# Side-chain swaps in a minibinder against a PIN domain-containing protein

The target is a PIN domain-containing protein from Alphaproteobacteria.

Target sequence: MASKPSVYPFHPRNVLIQCAFDGLVEARWTDDIHDEWMRNLAANTTGLPIERLEATRDRMKAVLPEAEVADYRPLVADLKLPDSDDRHVLAAAIAGKASVIVTWNLKDFPARDLMPYGVTSQSPDDFLIDLHAAFPGALVSSVKRARHNLRKTMPSVEAFVDALQQGGLKKFSDVLHRNIAGLK

Starting binder sequence: MFLLLLKIVRRIIVEIDEDGSSVRLYAEDSDGPRLVRYIDSKNPDPRREEKRKERLLKEIQQEFER

Here is the predicted structure of the unmutated complex.
């Protein structure tokens, strides 16, 4: 079956990267994590040059240099997950002191396998709901900044919130609809 | 394909100088406060680095914007 348009997953990630830049969360990542999303995009998007993806990775590293996790690979062999190829993600979370794996693929990270390490998994939608409860004004401000940064399309508030909803943020888009004035 | 690892921030602390010339923003996680942003209107070097990172962030967010 045909999948959804590939550009929608970037909007939720970009909101969360904005939140990390603004100090509401602390992102963690590795070259293995970057290679995985880059491979998946290159495989699933016709005509996307790898050089564009490498440039985006390098910008992410430059914006959030503290996100880089070192020394996670030795942990991999002792971990168990439904897909052994996902163990580097959990290893990076442990080594980087990240307590949440935010992903749409929750069954790849069952609570039983994460709990011994103090790690949970959540969808981006559920995580943003929790983040809004903790920082209601600041999160709306971060979303506003992420929208204003889209200088080519310059989407209206309504168009931006609709794109987030189509990217999977169904509960969070309801929160944003109740906060439209703060997104202008 | 969407995946992020996040460490939780428990609170945000803002310090503003008496004369209003500088602002420090701290994020407090389980290991204590960490300086996230420093803005000093009288010291251009911190503002240049923040502006550079803001430009890079915009470029990340504009990826595939058409």
């Amino acid at each position: 079956m045909a999948s959804k348009p590939s550009v929608y997953p970037f909007h939720p990630r970009n909101v969360l990267i904005q939140c990390a830049f603004d100090g509401l969360v602390e992102a963690r990542w590795t070259d293995d994590i970057h290679d995985e999303w880059m491979r998946n995009l290159a495989a699933n998007t016709t005509g996307l040059p790898i050089e564009r993806l490498e440039a985006t990775r390098d910008r992410m590293k430059a914006v959030l240099p503290e996100a880089e996790v070192a020394d996670y690979r030795p942990l991999v062999a002792d971990l168990k997950l439904p897909d052994s190829d996902d163990r580097h993600v959990l290893a990076a979370a442990i080594a980087g002191k990240a307590s949440v794996i935010v992903t749409w693929n929750l069954k790849d990270f069952p609570a039983r396998d994460l709990m011994p390490y103090g790690v949970t998994s959540q969808s981006p939608d559920d995580f943003l709901i929790d983040l809004h409860a903790a920082f209601p004004g600041a999160l709306v401000s971060s979303v506003k900044r992420a929208r204003h940064n889209l200088r080519k399309t310059m989407p209206s508030v309504e168009a931006f919130v609709d794109a987030l909803q189509q990217g999977g943020l169904k509960k969070f888009s309801d929160v944003l609809h109740r906060n439209i004035a703060g997104l202008k | 394909m969407f995946l992020l690892l996040l460490k939780i921030v428990r609170r945000i602390i803002v310090e503003i100088d008496e004369d209003g010339s500088s602002v420090r923003l701290y994020a407090e996680d389980s290991d204590g406060p960490r300086l996230v942003r420093y803005i000093d209107s009288k010291n251009p070097d911190p503002r240049r680095e923040e502006k550079r990172k803001e430009r890079l962030l915009k470029e990340i967010q504009q990826e595939f914007e058409r």

All structures and outcomes here were computed rather than measured, with each effect judged by comparing predicted interfaces.

## 1. Val9Phe

Swapping Val9 for Phe in the starting binder, the initial baseline, sent computed binding sharply down. Val9 had sat in a loop against the target's Leu24, Val25 and Phe135. The ring kept the first two but traded Phe135 for Glu26, suggesting that it was too bulky for this hydrophobic patch.

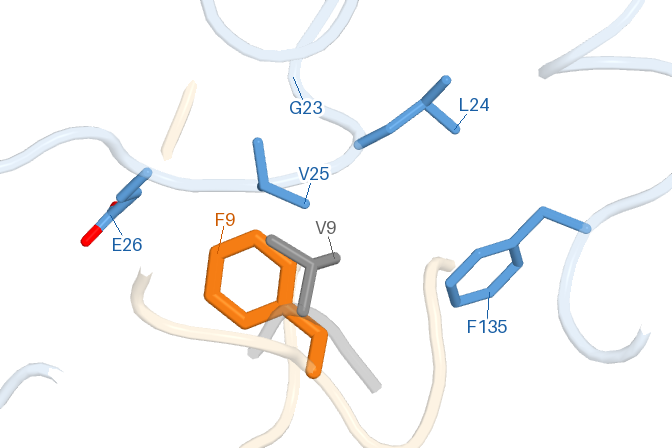
Val9Phe near target Leu24, Val25, Glu26 and Phe135, with the old side chain gray, the new one orange and target residues blue. Only one of the repeated predictions is pictured each time, with dashes for its possible hydrogen bonds; the description keeps to bonds found in a majority of the models.

## 2. Leu5Tyr and Val9His

With Leu5Tyr and Val9His, the modelled interface deteriorated badly. Leu5, in the binder's first strand, had shared a backbone hydrogen bond with target Arg28 and packed against Ile33, Ala92, Ala93 and Ile101. Tyr5 touched only target Ala27, and His9 found no stable partner. Either larger, more polar side chain could have been responsible.

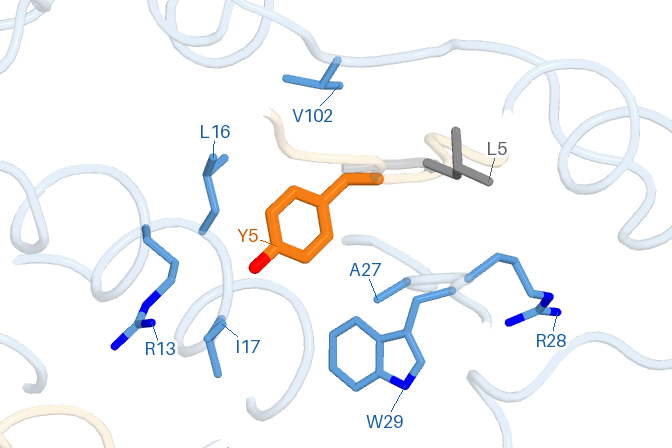
Leu5Tyr with target Leu16, Ala27, Arg28 and Trp29.

## 3. Glu63Lys

The Glu63Lys mutant was expected to be a much weaker binder. Glu63, on the binder's helix, had formed a salt bridge with target Arg52, and the mutant could not be placed reliably on the target. Reversing the charge probably turned attraction into repulsion.

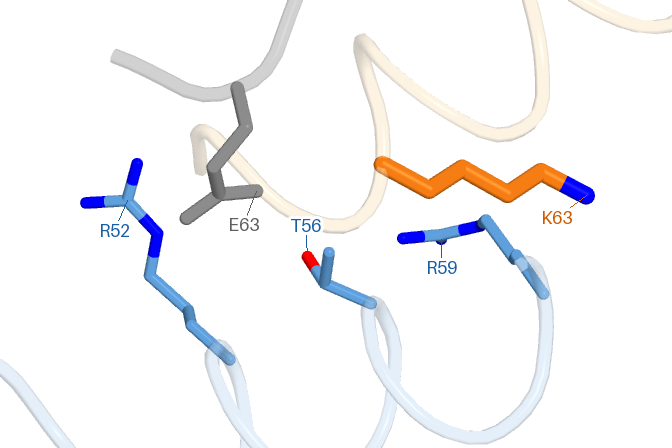
Glu63Lys, laid onto the earlier design's pose, with target Arg52, Thr56 and Arg59.

## 4. Leu5Ala and Phe64Leu

Leu5Ala with Phe64Leu was far inferior by the score. Ala5 kept the backbone bond to target Arg28 but packed only against Ala93. Phe64, just past the helix, had lain among the target's Phe10, Leu41, Leu48 and Leu53, whereas Leu64 met Arg13, Trp37 and Thr56. Both swaps gave up hydrophobic packing, and their costs could not be separated.

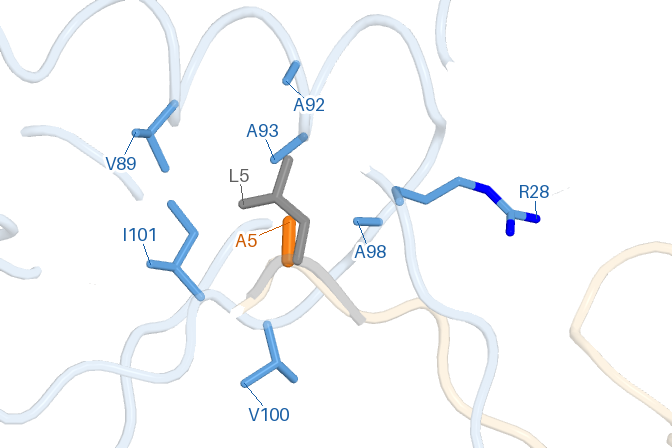
Leu5Ala with target Arg28, Ala92, Ala93 and Ile101.

## 5. Lys7Arg and Glu63Trp

Computed binding fell steeply with Lys7Arg and Glu63Trp, and no trustworthy complex emerged. The binder's loop residue Lys7 had lain against target Glu26 and Lys97, near Arg28. Arginine preserved its charge, while Trp63 could not form the salt bridge to target Arg52. That loss would fit mutant 3, although Arg7 may also have contributed.

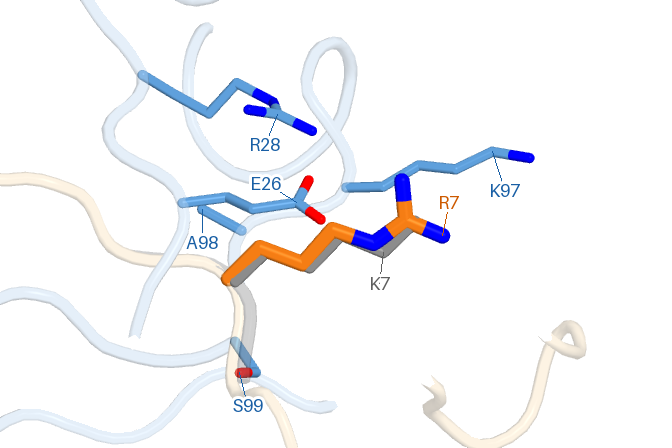
Lys7Arg with target Glu26, Arg28 and Lys97.

## 6. Ile12Asn and Phe64Trp

The modelled interface deteriorated with Ile12Asn and Phe64Trp. Ile12, in the second strand, had covered target Leu24 and Phe135; polar Asn12 instead hydrogen-bonded to the backbone of Gly23. Trp64 retained target Phe10 and Leu48 but lost Leu41 and Leu53. Poorer hydrophobic packing at either site could explain the decline.

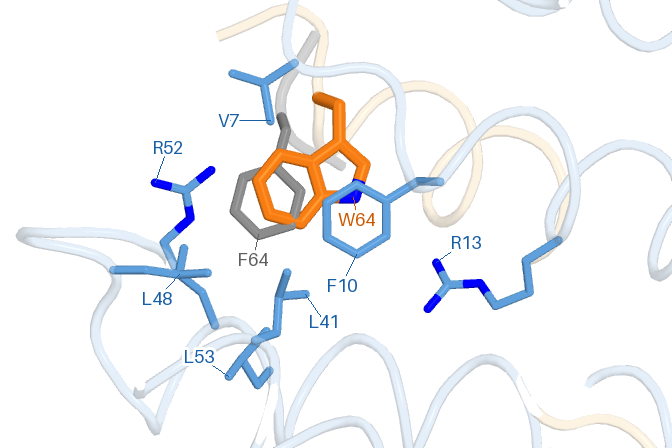
Phe64Trp with target Phe10, Leu41, Leu48 and Leu53.

## 7. Val9Ala and Glu65Ile

Val9Ala and Glu65Ile gave what was expected to be a far weaker binder, with an uncertain placement. Alanine offered less surface to the target's Leu24, Val25 and Phe135. Near the binder's C-terminus, Glu65 had hydrogen-bonded to the target's Lys152 and Thr153 backbone and the Thr153 side chain, which an isoleucine side chain cannot do. Either loss might have mattered.

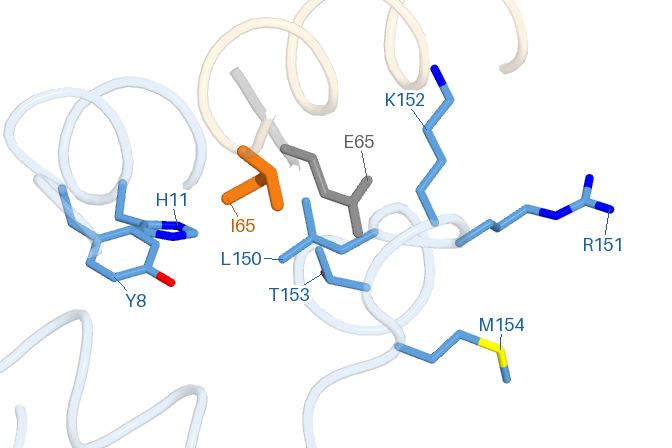
Glu65Ile with target Leu150, Lys152 and Thr153.

## 8. Phe2Ile and Lys53Ile

The Phe2Ile and Lys53Ile mutant was greatly inferior by the score and had no dependable docked structure. Phe2, in the N-terminal loop, had contacted the target's Pro12, Arg13, Leu16, Val102, Trp104 and Pro124, while helical Lys53 had rested on target Phe21 and Val63. Isoleucine may have lacked the breadth of the ring or the reach of the lysine.

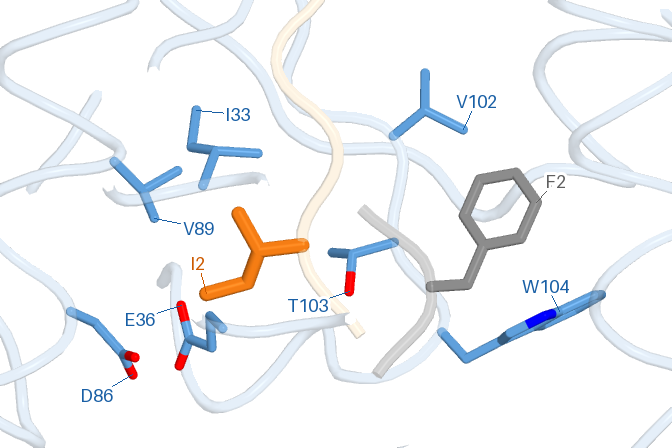
Phe2Ile, laid onto the earlier design's pose, with target Val102, Thr103 and Trp104.

## 9. Val36Ile

Val36Ile left computed binding essentially unchanged and was not kept. Val36, in the fourth strand, had rested on target Gly23, and Ile36 only grazed Asp22 and Gly23. The extra carbon apparently found nothing to fill.

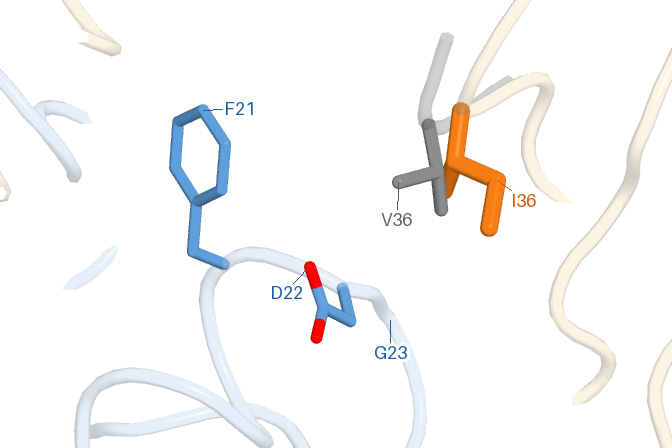
Val36Ile with target Phe21, Asp22 and Gly23.

## 10. Lys7Glu

Lys7Glu made the modelled interface deteriorate severely. Glu7 kept the backbone bond to target Glu26, removed the like-charge pairing with Arg28 and gained hydrogen bonds to Ser99. Its neighbors shifted, however: binder Leu6 lost target Val25 and its backbone bond to Ser99, and binder Ile8 left target Val100 for Asp130 and Leu131. These disturbances may have outweighed the gains.

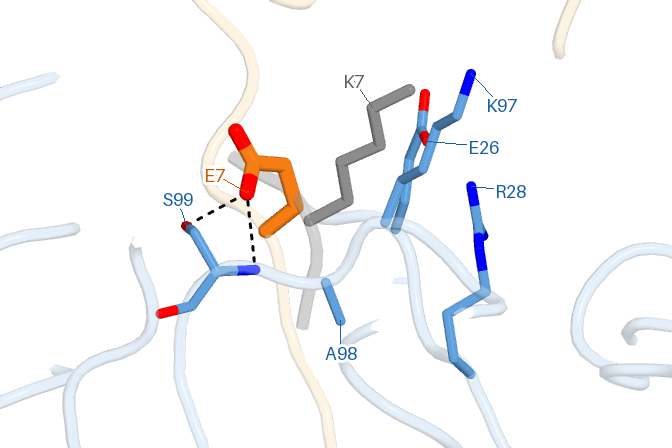
Lys7Glu with target Glu26, Arg28, Lys97 and Ser99.

## 11. Lys7Asp

Computed binding also dropped a long way with Lys7Asp. Asp7 kept the backbone bond to target Glu26, but its side chain moved from Glu26 and Lys97 to Ala98 and Ser99. Binder Ile8 again lost target Val100. Both acids may have been pushed away by target Glu26, distorting the binder's loop despite their new hydrogen bonds.

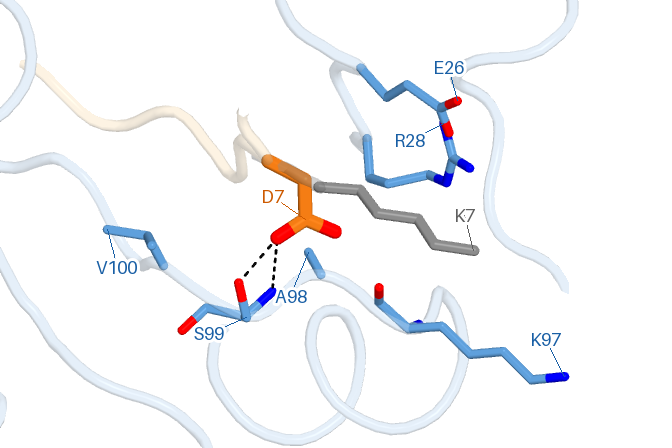
Lys7Asp with target Glu26, Ala98, Ser99 and Val100.

## 12. Arg34Tyr and Glu59Asn

Arg34Tyr with Glu59Asn was expected to be a much weaker binder, and its position on the target was unresolved. Arg34, in the fourth strand, had formed a salt bridge with target Glu26, and helical Glu59 another with target Arg59. Neutral replacements could sustain neither, but which mattered more remained unknown.

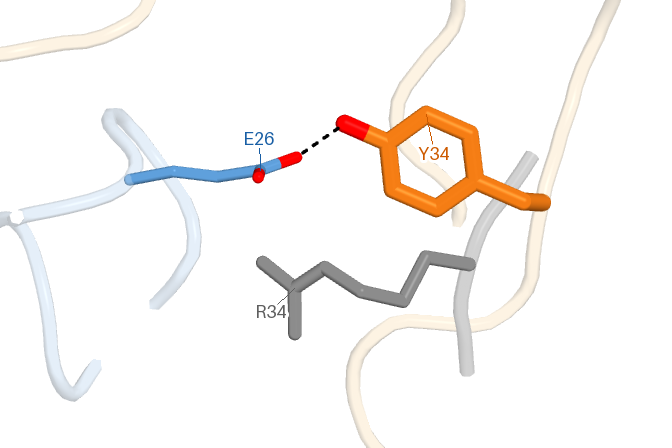
Arg34Tyr with target Glu26.

## 13. Leu5Asp and Glu54Ile

By the score, Leu5Asp with Glu54Ile was far inferior, and no credible binding arrangement was found. Helical Glu54 had leaned on target Phe21. Asp5 put a charge where leucine had met the target's Ile33, Ala92, Ala93 and Ile101. Burying charge is usually costly, making this a plausible cause, though neither swap was tested alone.

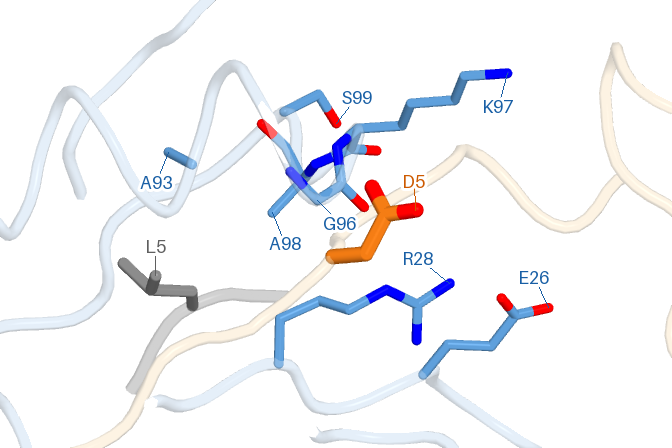
Leu5Asp, laid onto the earlier design's pose, with target Arg28, Ala93 and Lys97.

## 14. Leu56Ala and Arg66Ala

The modelled interface held roughly steady with Leu56Ala and Arg66Ala, and neither was kept. On the helix, Ala56 retained target Arg59 but lost Val63, while binder Leu57 gained target Ile17 and Gln18, perhaps compensating. The binder's terminal residue only brushed the target around Lys152 and Thr153 in either form.

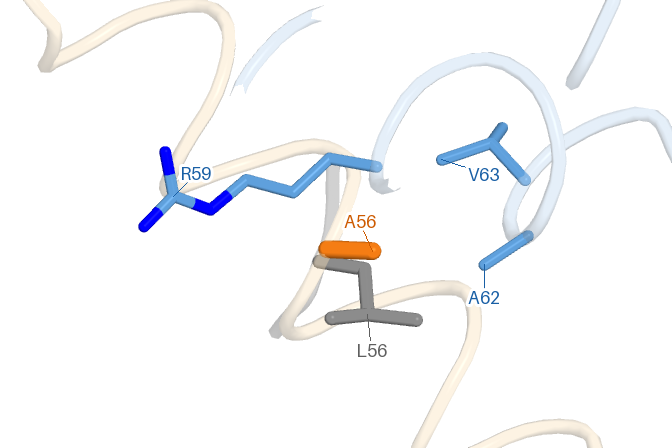
Leu56Ala with target Arg59, Ala62 and Val63.

## 15. Asp29Glu

Asp29Glu drove computed binding far down and left the complex poorly defined. The binder's loop residue Asp29 had already been close to the like charge of target Glu26. A longer acid might have worsened that repulsion or upset the loop, but the contacts did not explain so large an effect.

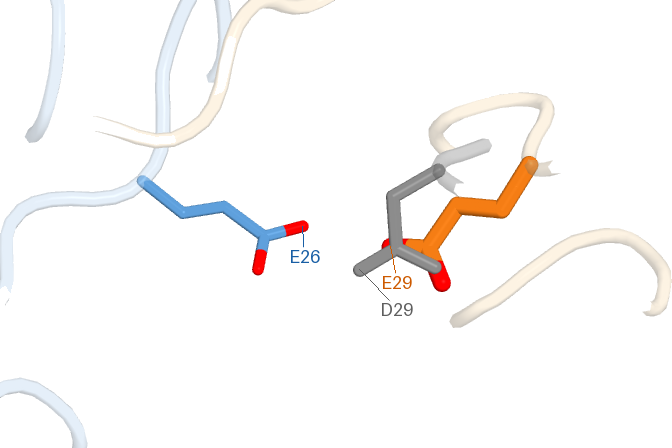
Asp29Glu, laid onto the earlier design's pose, with target Glu26.

## 16. Leu4Trp

With Leu4Trp the modelled interface improved, and this mutant became the baseline. Leu4, in the first strand, had packed against target Leu16 and Trp29 and shared a backbone hydrogen bond with Val102. Trp4 kept all three and also reached Ile17 and Ala27, suggesting that the indole filled spare hydrophobic space. Binder Leu57 also gained target Ile17, while binder Leu3 lost target Phe109.

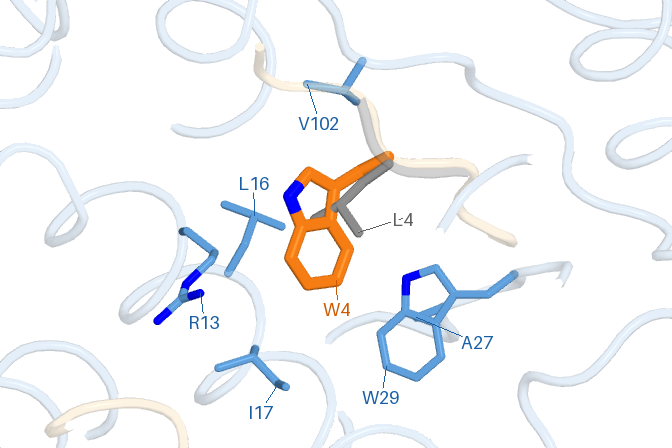
Leu4Trp with target Leu16, Ile17, Ala27, Trp29 and Val102.

## 17. Leu6Phe

Added to the Trp4 baseline, Leu6Phe was about equal by the score and was not adopted. Like the leucine in this strand, Phe6 packed against the target's Leu16, Val25, Ala27, Val102 and Phe127, with backbone bonds to Ser99 and Val100. The site apparently accepted a ring without offering new partners.

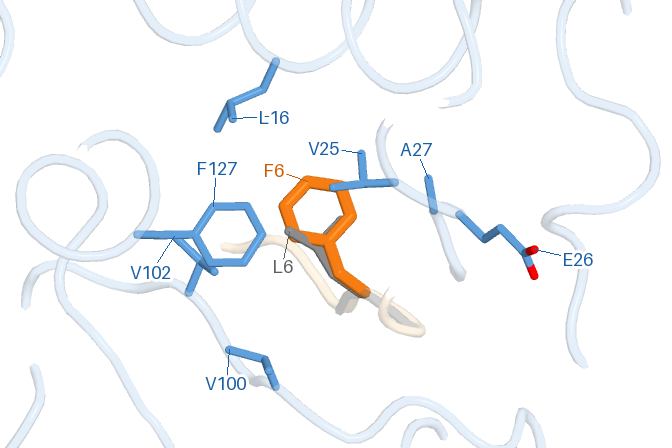
Leu6Phe with target Leu16, Val25, Ala27, Val102 and Phe127.

## 18. Leu6Phe and Glu50Tyr

Computed binding went up when Leu6Phe and Glu50Tyr were added to the Trp4 baseline, and both were kept. Phe6 again matched leucine's contacts. On the helix, Glu50 had scarcely reached target Phe21, whereas Tyr50 packed against it. Since Leu6Phe alone was neutral, this aromatic contact probably supplied the gain, although Tyr50 was never tested without Phe6.

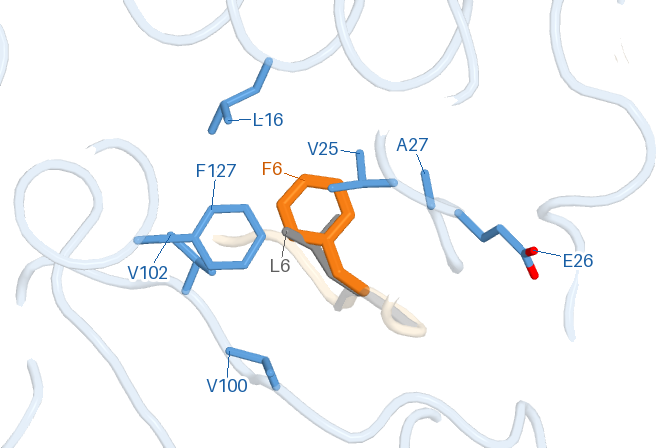
Leu6Phe with target Leu16, Val25, Ala27, Val102 and Phe127.

## The resulting design

The best design carried Leu4Trp, Leu6Phe and Glu50Tyr. Its interface was confidently predicted, and it was expected to be a stronger binder than the start.

Final sequence: MFLWLFKIVRRIIVEIDEDGSSVRLYAEDSDGPRLVRYIDSKNPDPRREYKRKERLLKEIQQEFER

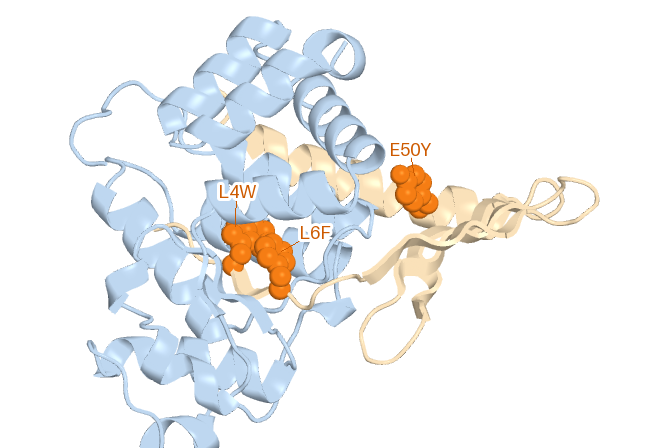
The final complex, with the target pale blue, the binder pale orange and side chains that differ from the start as orange spheres.

## What this target wants from a binder

The predictions favored a hydrophobic first strand, backbone-bonded to the target's Arg28, Ser99, Val100 and Val102. Binder position 4 preferred Trp, position 6 accepted Leu or Phe, and Val suited position 9 better than Phe. Along the helix, they favored Tyr50 against target Phe21, in combination with Phe6, and Glu63 opposite target Arg52.

Evidence from paired swaps was less direct. It supported keeping the binder's Phe2, Leu5, Ile12 and Phe64 on their hydrophobic patches, Arg34 and Glu59 in their salt bridges, and Glu65 in its hydrogen bonds. Positions 36, 56 and 66 tolerated the swaps tried.

The predictions argued against an acid at binder position 7, where Lys did best, a longer acid at 29 and a positive charge at 63. Extra bulk was favored where it reached additional hydrophobic surface while preserving the residue's existing contacts.